# Antibody Fv substitutions against Barrier-to-autointegration factor

Target, Barrier-to-autointegration factor from Schizophora: MSETTQIKKYRKFAVPVTDLPGIGNVLGRRLNEAGFYEATDVFAQYLQLRKDAKLFKEWMKHTCNASSKQATDCCNYLDYWCKECL

Starting Fv, numbered sequentially along each chain: VH: QVQLQESGPGLVKPSETLSVTCTVSGGSISTDGSEWGWIRQPPGKGLEWIGSIIDGILAKYNPSLKSRVTISVDTSKNQFSLKLSSVTAADTAVYYCARASPRFDTIKPYDVSPPIDHWGQGTLVTVSS VL: DIQMTQSPSTLSASVGDSVTITCRASQSVSDYLAWYQQKPGKAPKLLIYKASNLESGVPSRFSGSGSGTEFTLTISSLQPDDFATYYCQQQRVFPLTFGQGTKLEIK

Predicted starting complex, target first:
Amino acid sequence: MSETTQIKKYRKFAVPVTDLPGIGNVLGRRLNEAGFYEATDVFAQYLQLRKDAKLFKEWMKHTCNASSKQATDCCNYLDYWCKECL
Amino acid sequence: QVQLQESGPGLVKPSETLSVTCTVSGGSISTDGSEWGWIRQPPGKGLEWIGSIIDGILAKYNPSLKSRVTISVDTSKNQFSLKLSSVTAADTAVYYCARASPRFDTIKPYDVSPPIDHWGQGTLVTVSS
Amino acid sequence: DIQMTQSPSTLSASVGDSVTITCRASQSVSDYLAWYQQKPGKAPKLLIYKASNLESGVPSRFSGSGSGTEFTLTISSLQPDDFATYYCQQQRVFPLTFGQGTKLEIK
């Protein structure tokens, strides 16, 4: 995979965390307070958790008090993006 | 187990592109959530983080290097490379490749980056006319 | 960028001493801080991660503490192998930044 292709894919996540499905203003503020400002920060966490849905959802519940639905919506979007766009 | 080895030319002329490649053995660069990065150390000075790529997918770079730096991955060779363009004498340093792997044995999840748990041997790159 | 400042810059001590190295962050990094040891001509080696967790294989005479903006690395009962340069690194905000180093020298 070329470096140019990786750079273009990364730019899709240079947006506030609230652009991610399942993350509204309340969860977004809690994520900001925990040091997660852009969607790239959340995506990096998903990758560091080895794309494991259970670990990622537990991380969201612990870090920003996400509901099961909020965590699932975000996780499914990141999983879809990895499968369809990478 | 995991081992990292830098390779590349030890001498680069000013204004040219510095290139170093890290060969990884004993593990895969694209499947375990690790960050694969570059740190440099000018002779007799401290450490500077250059950038890293997570899982071969997501790259982050030190803004201090402006747009001069690119990190690329070749998964078929299990290698990742650093290119630094338009070099000057200030870019003379030992260049280390590094792995930072997630730690799941702490109560709190990782925030931004895991600790660097494996370092290459380092390679000196001198920028000289 | 988060500035990491270590003190002292140089520390002289004898085998058997206990020493403390301080690392101060310009803004809170919570407990996301690592300590590394570097001997001349060698790559750094991870000692402590997430402020206080000892890396596997590192002797228990090394310990770390702190959170927020102030952190310490303590080395009890110094051994000859411990004379080296020590770096802290914050791991909370990009760009990742290191302290300037503390050189621990034999007295």

All structures and binding effects described here were predicted by computation, and none was measured in a laboratory.

## The heavy-chain loops

The first mutant changed D to E at position H:32 in CDR-H1 and P to L at H:102 in CDR-H3 (H: and L: mark the heavy and light chains; target residues have no prefix). Our calculations indicated that the pair strongly favored complex formation, and it became the running best. H:D32 had made a backbone hydrogen bond to R50, which H:E32 only grazed, while H:L102 lay against Q48 as the proline had. The gain may have arisen further along CDR-H3, where H:P109 now met L55 and H:Y110 met E58 and H62.

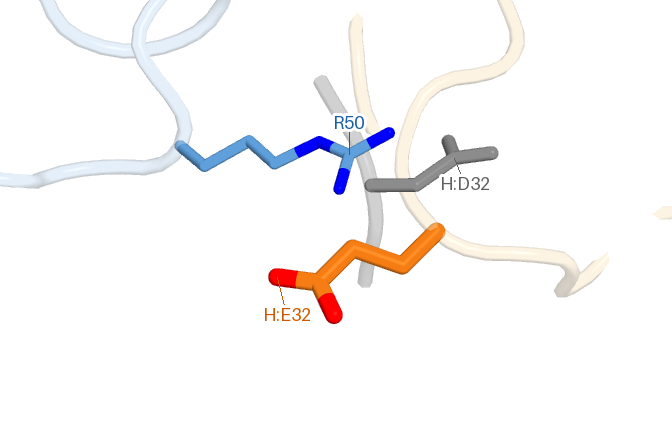
D to E at H:32 beside R50, with the old side chain gray, the new one orange and target residues blue. Here and below, any dashes link polar atoms that lie close in one sampled model; the text counts only contacts that most of the models share.

The next mutant changed G to P at H:33, L to R at H:58 and Y to R at H:110. Per the model, binding moved sharply downward relative to the running best, and no reliable pose emerged. H:G33 had only skirted R50, but H:L58 in CDR-H2 had rested among Y10, F43, A44 and L47, and H:Y110 had lain against E58, W59 and H62, hydrogen-bonding to the histidine. Charged arginines probably suited neither site.

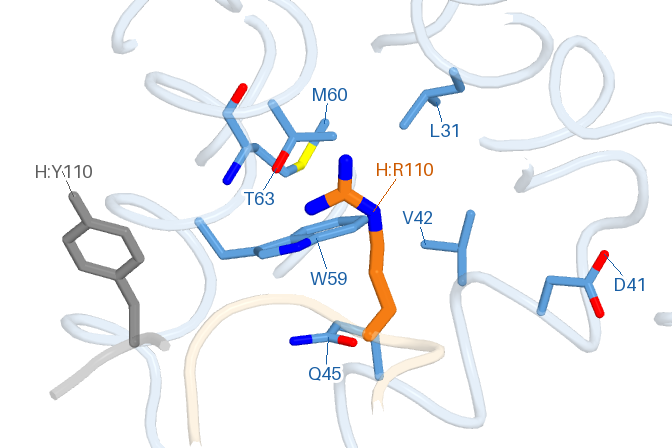
Y to R at H:110, laid onto the earlier pose, near Q45, W59 and M60.

Per the model, E to S at H:32 with Y to N at H:110 probably lowered affinity greatly. The complex could not be placed with confidence. Since H:E32 had hardly reached R50, the likelier cause was the loss of the broad aromatic ring beside W59 and H62.

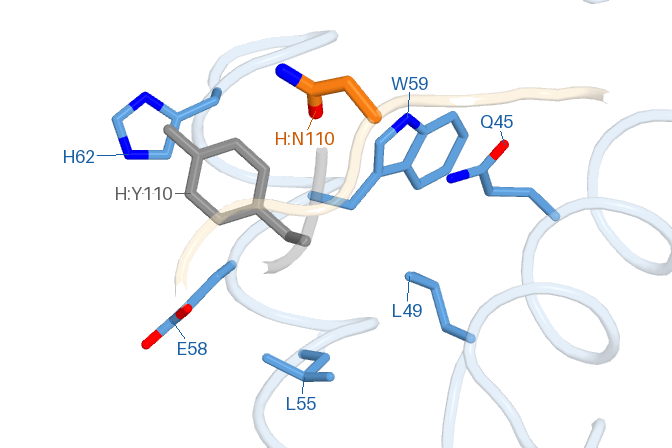
Y to N at H:110, laid onto the earlier pose, near E58, W59 and H62.

Our calculations indicated that E to N at H:32 with L to D at H:58 strongly disfavored complex formation. No dependable pose resulted. Aspartate would bring a charge into the largely nonpolar patch around F43, A44 and L47, plausibly a costlier change than losing the glutamate's faint contact with R50.

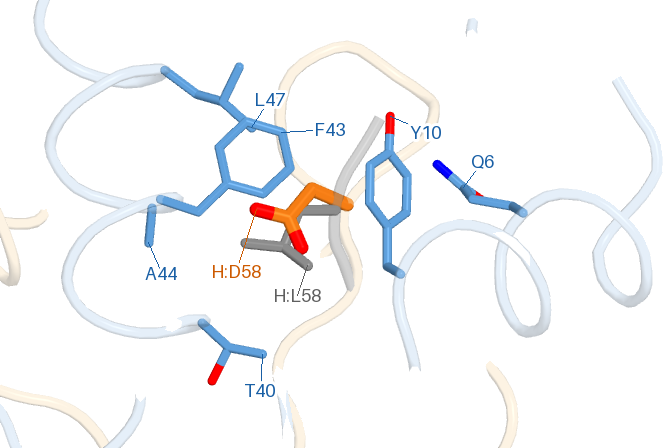
L to D at H:58, laid onto the earlier pose, near Y10, F43, A44 and L47.

After Y to N at H:110 and Q to R at L:27 in CDR-L1, modelled binding moved far downward. The pose shifted, and H:N110 kept H62 as a neighbor but lost the hydrogen bond, along with E58 and W59. Contacts from H:P109 to L55, H:V112 to L49 and L:R92 to A34 also disappeared. Both residues at L:27 merely brushed Y37, suggesting that the tyrosine had been anchoring CDR-H3.

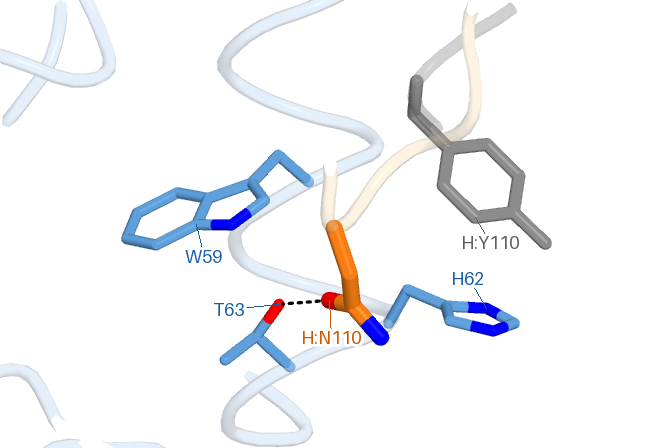
Y to N at H:110 near W59, H62 and T63, with the old binder laid onto the new pose.

Per the model, combining I to N at H:54, G to T at H:56 and Y to N at H:110 probably cut affinity severely. The pose was unresolved. H:I54 had covered A44 and L47, and the H:G56 backbone had hydrogen-bonded to Q6. With CDR-H2 and CDR-H3 altered together, no single substitution could be blamed.

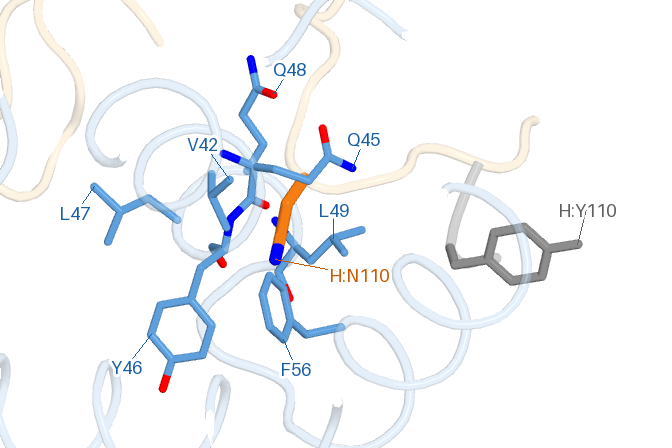
Y to N at H:110, laid onto the earlier pose, near Q45, Y46, Q48 and L49.

## CDR-L3 and the neighboring heavy-chain loops

Our calculations indicated that G to S at H:56 with F to Y at L:94 strongly disfavored complex formation. No trustworthy pose was found. L:F94 had been only loosely near D41 and A44, whereas H:G56 had bonded to Q6 through its backbone. Glycine permits backbone shapes that other residues resist, so serine may have distorted CDR-H2.

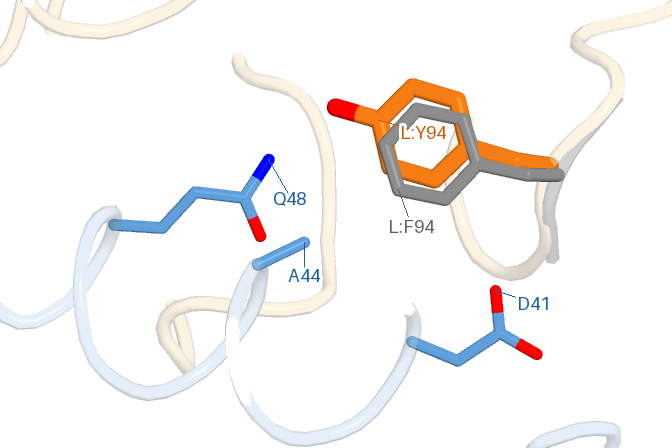
F to Y at L:94, laid onto the earlier pose, near D41, A44 and Q48.

The following mutant paired F to Y at L:94 with L back to P at H:102. Per the model, binding moved upward, and this became the running best. L:Y94 hydrogen-bonded to Q48, which the phenylalanine ring, lacking a hydroxyl, had not done. H:P102 touched Q48 more lightly than leucine and brushed R50. H:D55 gained contact with L47 and H:F104 with L55, while H:L58 left Y10. The tyrosine's success here cast suspicion on H:S56 in the previous mutant.

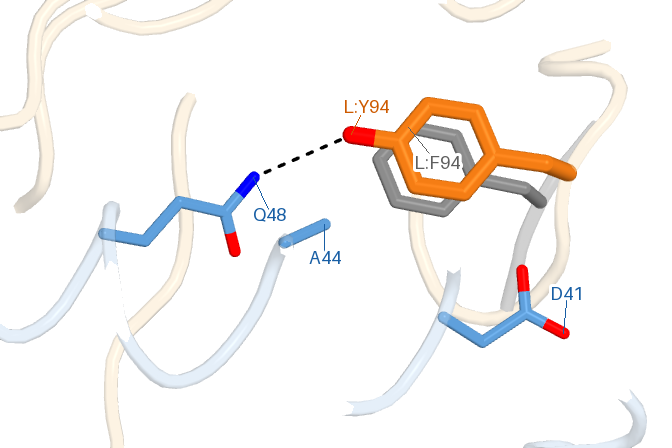
F to Y at L:94 beside D41, A44 and Q48.

Per the model, D to S at H:105 with R to F at L:92 probably lowered affinity greatly. The mutant had no credible pose. L:R92 had leaned on A34 and hydrogen-bonded to its backbone, a bond a phenylalanine side chain cannot make. H:D105 had no consistent target contact, so any effect there was probably indirect, through the shape of CDR-H3.

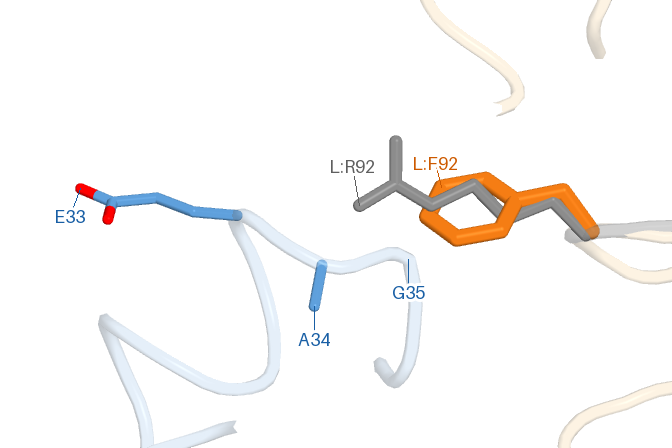
R to F at L:92, laid onto the earlier pose, near E33, A34 and G35.

Our calculations indicated that G to S at H:56, L to V at H:58 and Y to Q at L:94 together strongly disfavored complex formation. The pose shifted. H:V58 reached Y10 and L47 but lost the leucine's contacts with T40, F43 and A44, and L:Q94 let go of Q48. Position H:56 stayed marginal, moving from near M1 to near E3 and Q6. H:K60 also lost T40, and new contacts, including H:I53 with I7 and H:I57 with Y10, apparently did not compensate.

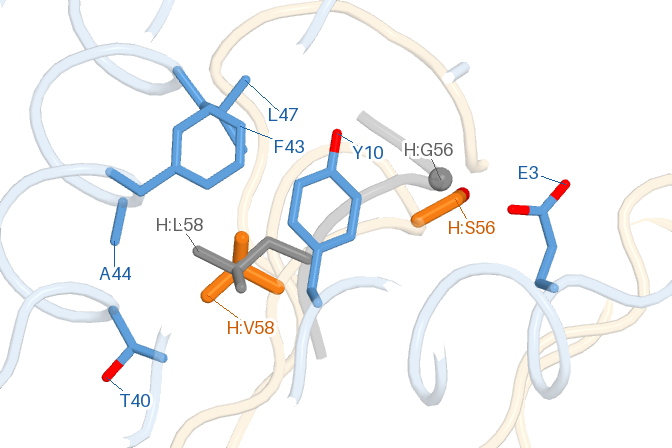
L to V at H:58 and G to S at H:56, with E3, Y10, T40, F43, A44 and L47.

With I to D at H:107 and V to S at L:93, predicted binding moved steeply downward. No pose could be assigned with confidence. L:V93 had sat against G35, while H:I107 had no persistent target partner. These contacts did not explain so large a drop, although a new charge might have disturbed CDR-H3.

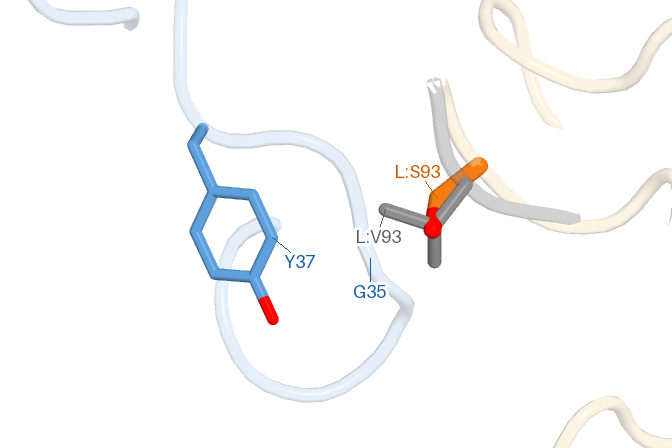
V to S at L:93, laid onto the earlier pose, near G35 and Y37.

Per the model, P to V at H:114, R to F at L:92 and V to S at L:93 together probably boosted affinity, and the mutant became the running best. H:V114 settled against Q48, which the proline had only grazed. L:F92 gave up the backbone hydrogen bond but spread over A34 and G35, a small-residue surface suited to a flat ring, and L:S93 stayed on G35. H:K60 gained a salt bridge with E38, while its packing against T40 and that of H:T70 against E3 lapsed. Both light-chain substitutions were tolerated here, so their earlier failures may have reflected their partners at H:105 and H:107.

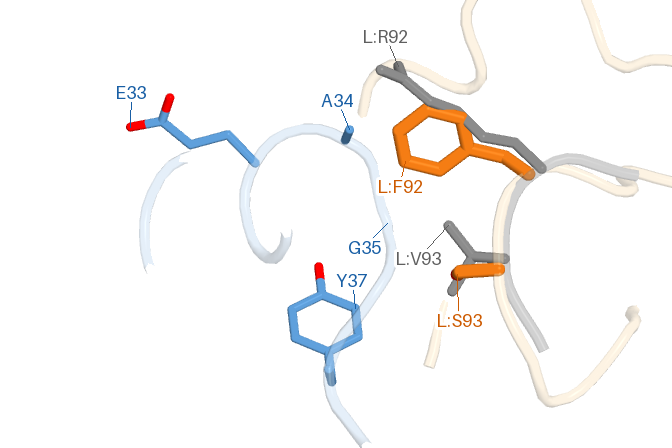
R to F at L:92 and V to S at L:93, with E33, A34, G35 and Y37.

## Around R50, W59 and the F43 patch

Our calculations indicated that F to V at H:104 with Y to M at H:110 disfavored complex formation. H:M110 preserved the contacts with E58, W59 and H62, but H:V104 no longer reached L49 or R50, and H:E32 lost a backbone hydrogen bond to R50. Valine was probably too short to stand in for the ring.

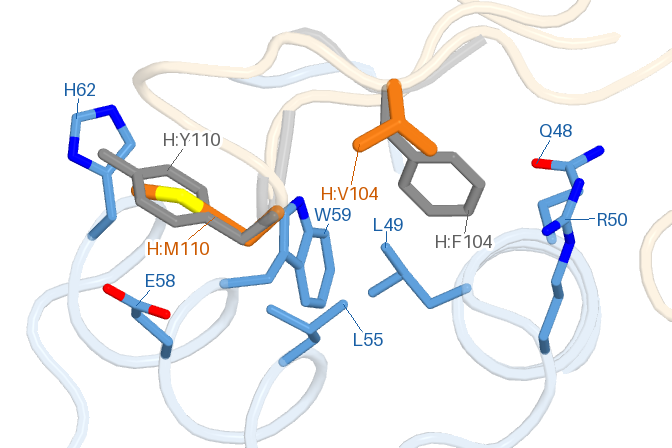
Y to M at H:110 and F to V at H:104, with L49, R50, E58, W59 and H62.

After I to N at H:54 and Y to E at H:110, modelled binding moved far downward. No convincing pose remained. Asparagine would offer A44 and L47 a poorer nonpolar partner than isoleucine, and glutamate would replace the ring beside W59 with a negative charge near E58. Either could have contributed.

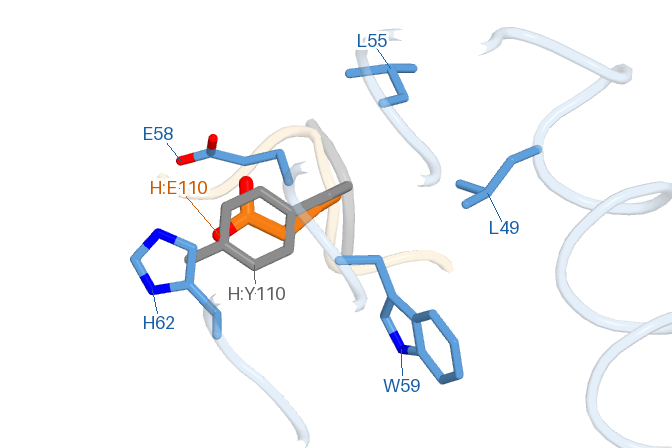
Y to E at H:110, laid onto the earlier pose, near E58, W59 and H62.

Per the model, E to D at H:32 with P to G at H:109 probably left affinity about unchanged, so the running best stood. In that design H:E32 lay along R50 and formed a salt bridge with K51; the shorter aspartate kept only the backbone hydrogen bond to R50. H:G109 loosened the contact with L55, while H:P102 drew closer to Q48. The lost contacts seemed dispensable, or were offset.

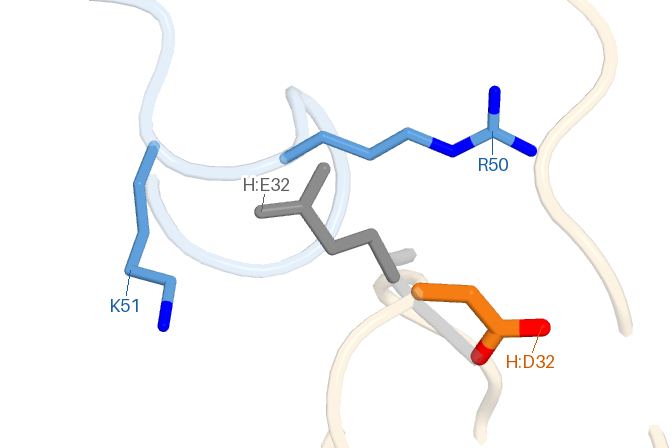
E to D at H:32 beside R50 and K51.

Our calculations indicated that G to K at H:33 with Y to G at L:94 disfavored complex formation. H:K33 pressed against R50, where glycine had made little contact, bringing like charges together. L:G94 lost the hydrogen bond to Q48. H:E32 also lost its bonds to R50 and K51, and H:K60 its salt bridge with E38, losses that a restored contact between H:T70 and E3 apparently did not offset.

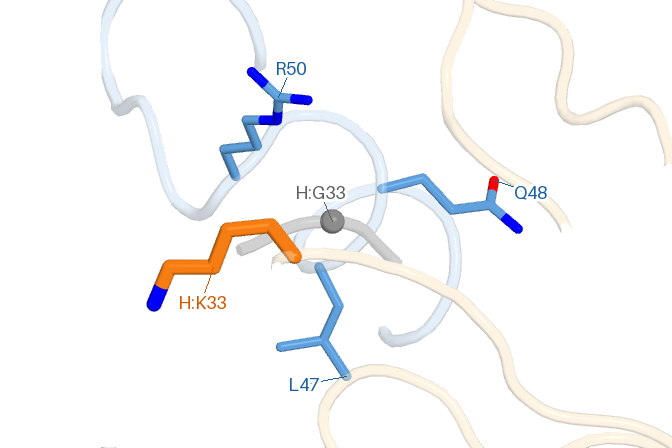
G to K at H:33 beside L47, Q48 and R50.

With L to N at H:58, F to L at H:104 and F to Y at L:92, predicted binding moved sharply downward. The pose was indeterminate. The original residues had covered, respectively, the patch of T40, F43, A44 and L47, the L49 and R50 pair, and A34 and G35. Polar asparagine was the greatest chemical departure and a plausible cause, though it was not isolated.

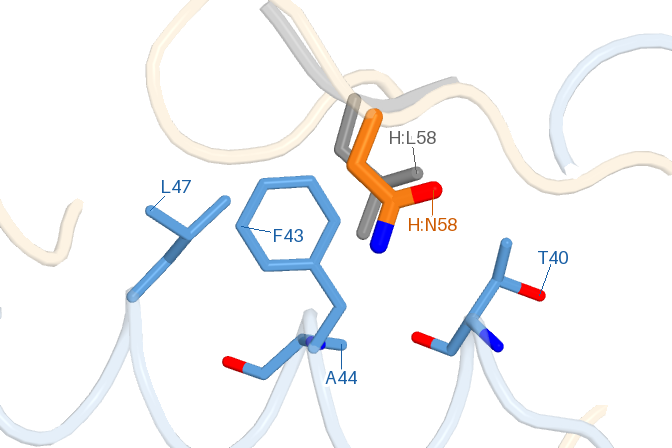
L to N at H:58, laid onto the earlier pose, near T40, F43, A44 and L47.

Per the model, E to R at H:32, G to Y at H:33 and S to T at L:93 together probably lowered affinity greatly. The Fv took a different pose. H:R32 left R50 and K51 for F36 and the G35 backbone. H:Y33 met F36, A44, Q45 and Q48 and hydrogen-bonded to the D41 backbone, while L:T93 moved from G35 to the fringe of R50. Charge reversal and added bulk may have made the former arrangement untenable.

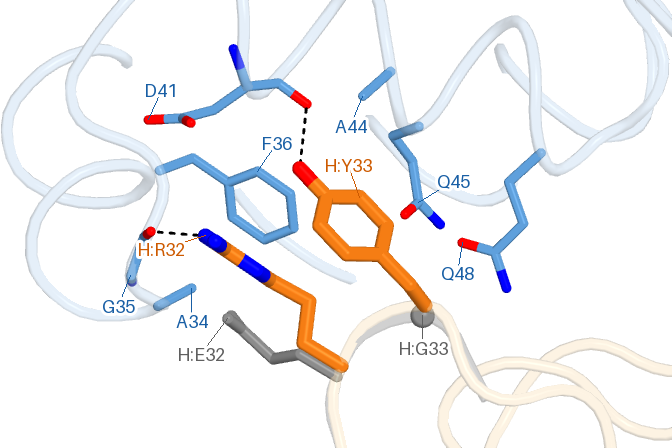
G to Y at H:33 and E to R at H:32 near G35, F36, D41 and Q48, with the old binder laid onto the new pose.

## The interface as a whole

The best design overall carried H:E32, H:V114, L:F92, L:S93 and L:Y94, with H:102 back at its original proline. It was predicted to bind far better than the starting Fv, with a confidently modelled interface.

Final sequence: VH: QVQLQESGPGLVKPSETLSVTCTVSGGSISTEGSEWGWIRQPPGKGLEWIGSIIDGILAKYNPSLKSRVTISVDTSKNQFSLKLSSVTAADTAVYYCARASPRFDTIKPYDVSVPIDHWGQGTLVTVSS VL: DIQMTQSPSTLSASVGDSVTITCRASQSVSDYLAWYQQKPGKAPKLLIYKASNLESGVPSRFSGSGSGTEFTLTISSLQPDDFATYYCQQQFSYPLTFGQGTKLEIK

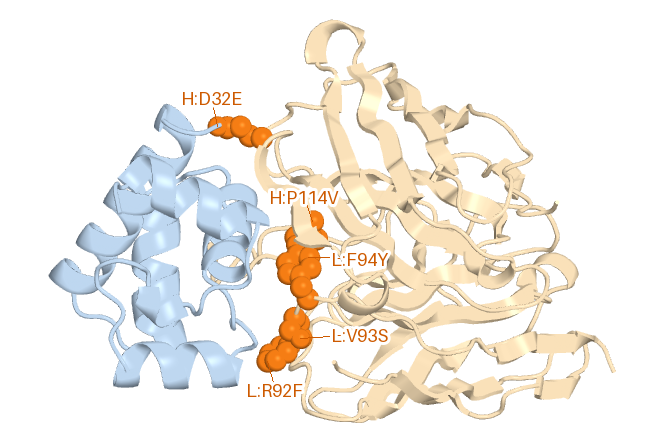
The whole final complex, with the target pale blue, the binder pale orange and side chains that differ from the start as orange spheres.

Every mutant combined substitutions, so individual preferences remained inferences. The predictions favored nonpolar side chains at H:54, H:57 and H:58 over the helical patch of F43, A44 and L47, with leucine at H:58. They favored aromatic rings at H:104, against L49 and R50, and at H:110, against E58, W59 and H62, supported by H:V112 on L49 and H:V114 on Q48. Q48 took hydrogen bonds from H:E35 and L:Y94, while L:F92 and L:S93 covered the A34 and G35 edge. Charges were best complementary, with an acid at H:32 near R50 and K51, and lysine at H:60 near E38 and D41.

The predictions argued against polar or charged replacements at H:54, H:58 and H:110, smaller side chains at H:104 and L:94, and positive charge in CDR-H1 facing R50. They also favored keeping the glycines at H:33 and H:56 and leaving H:D105 and H:I107 alone, even though those last residues made no lasting contact with the target.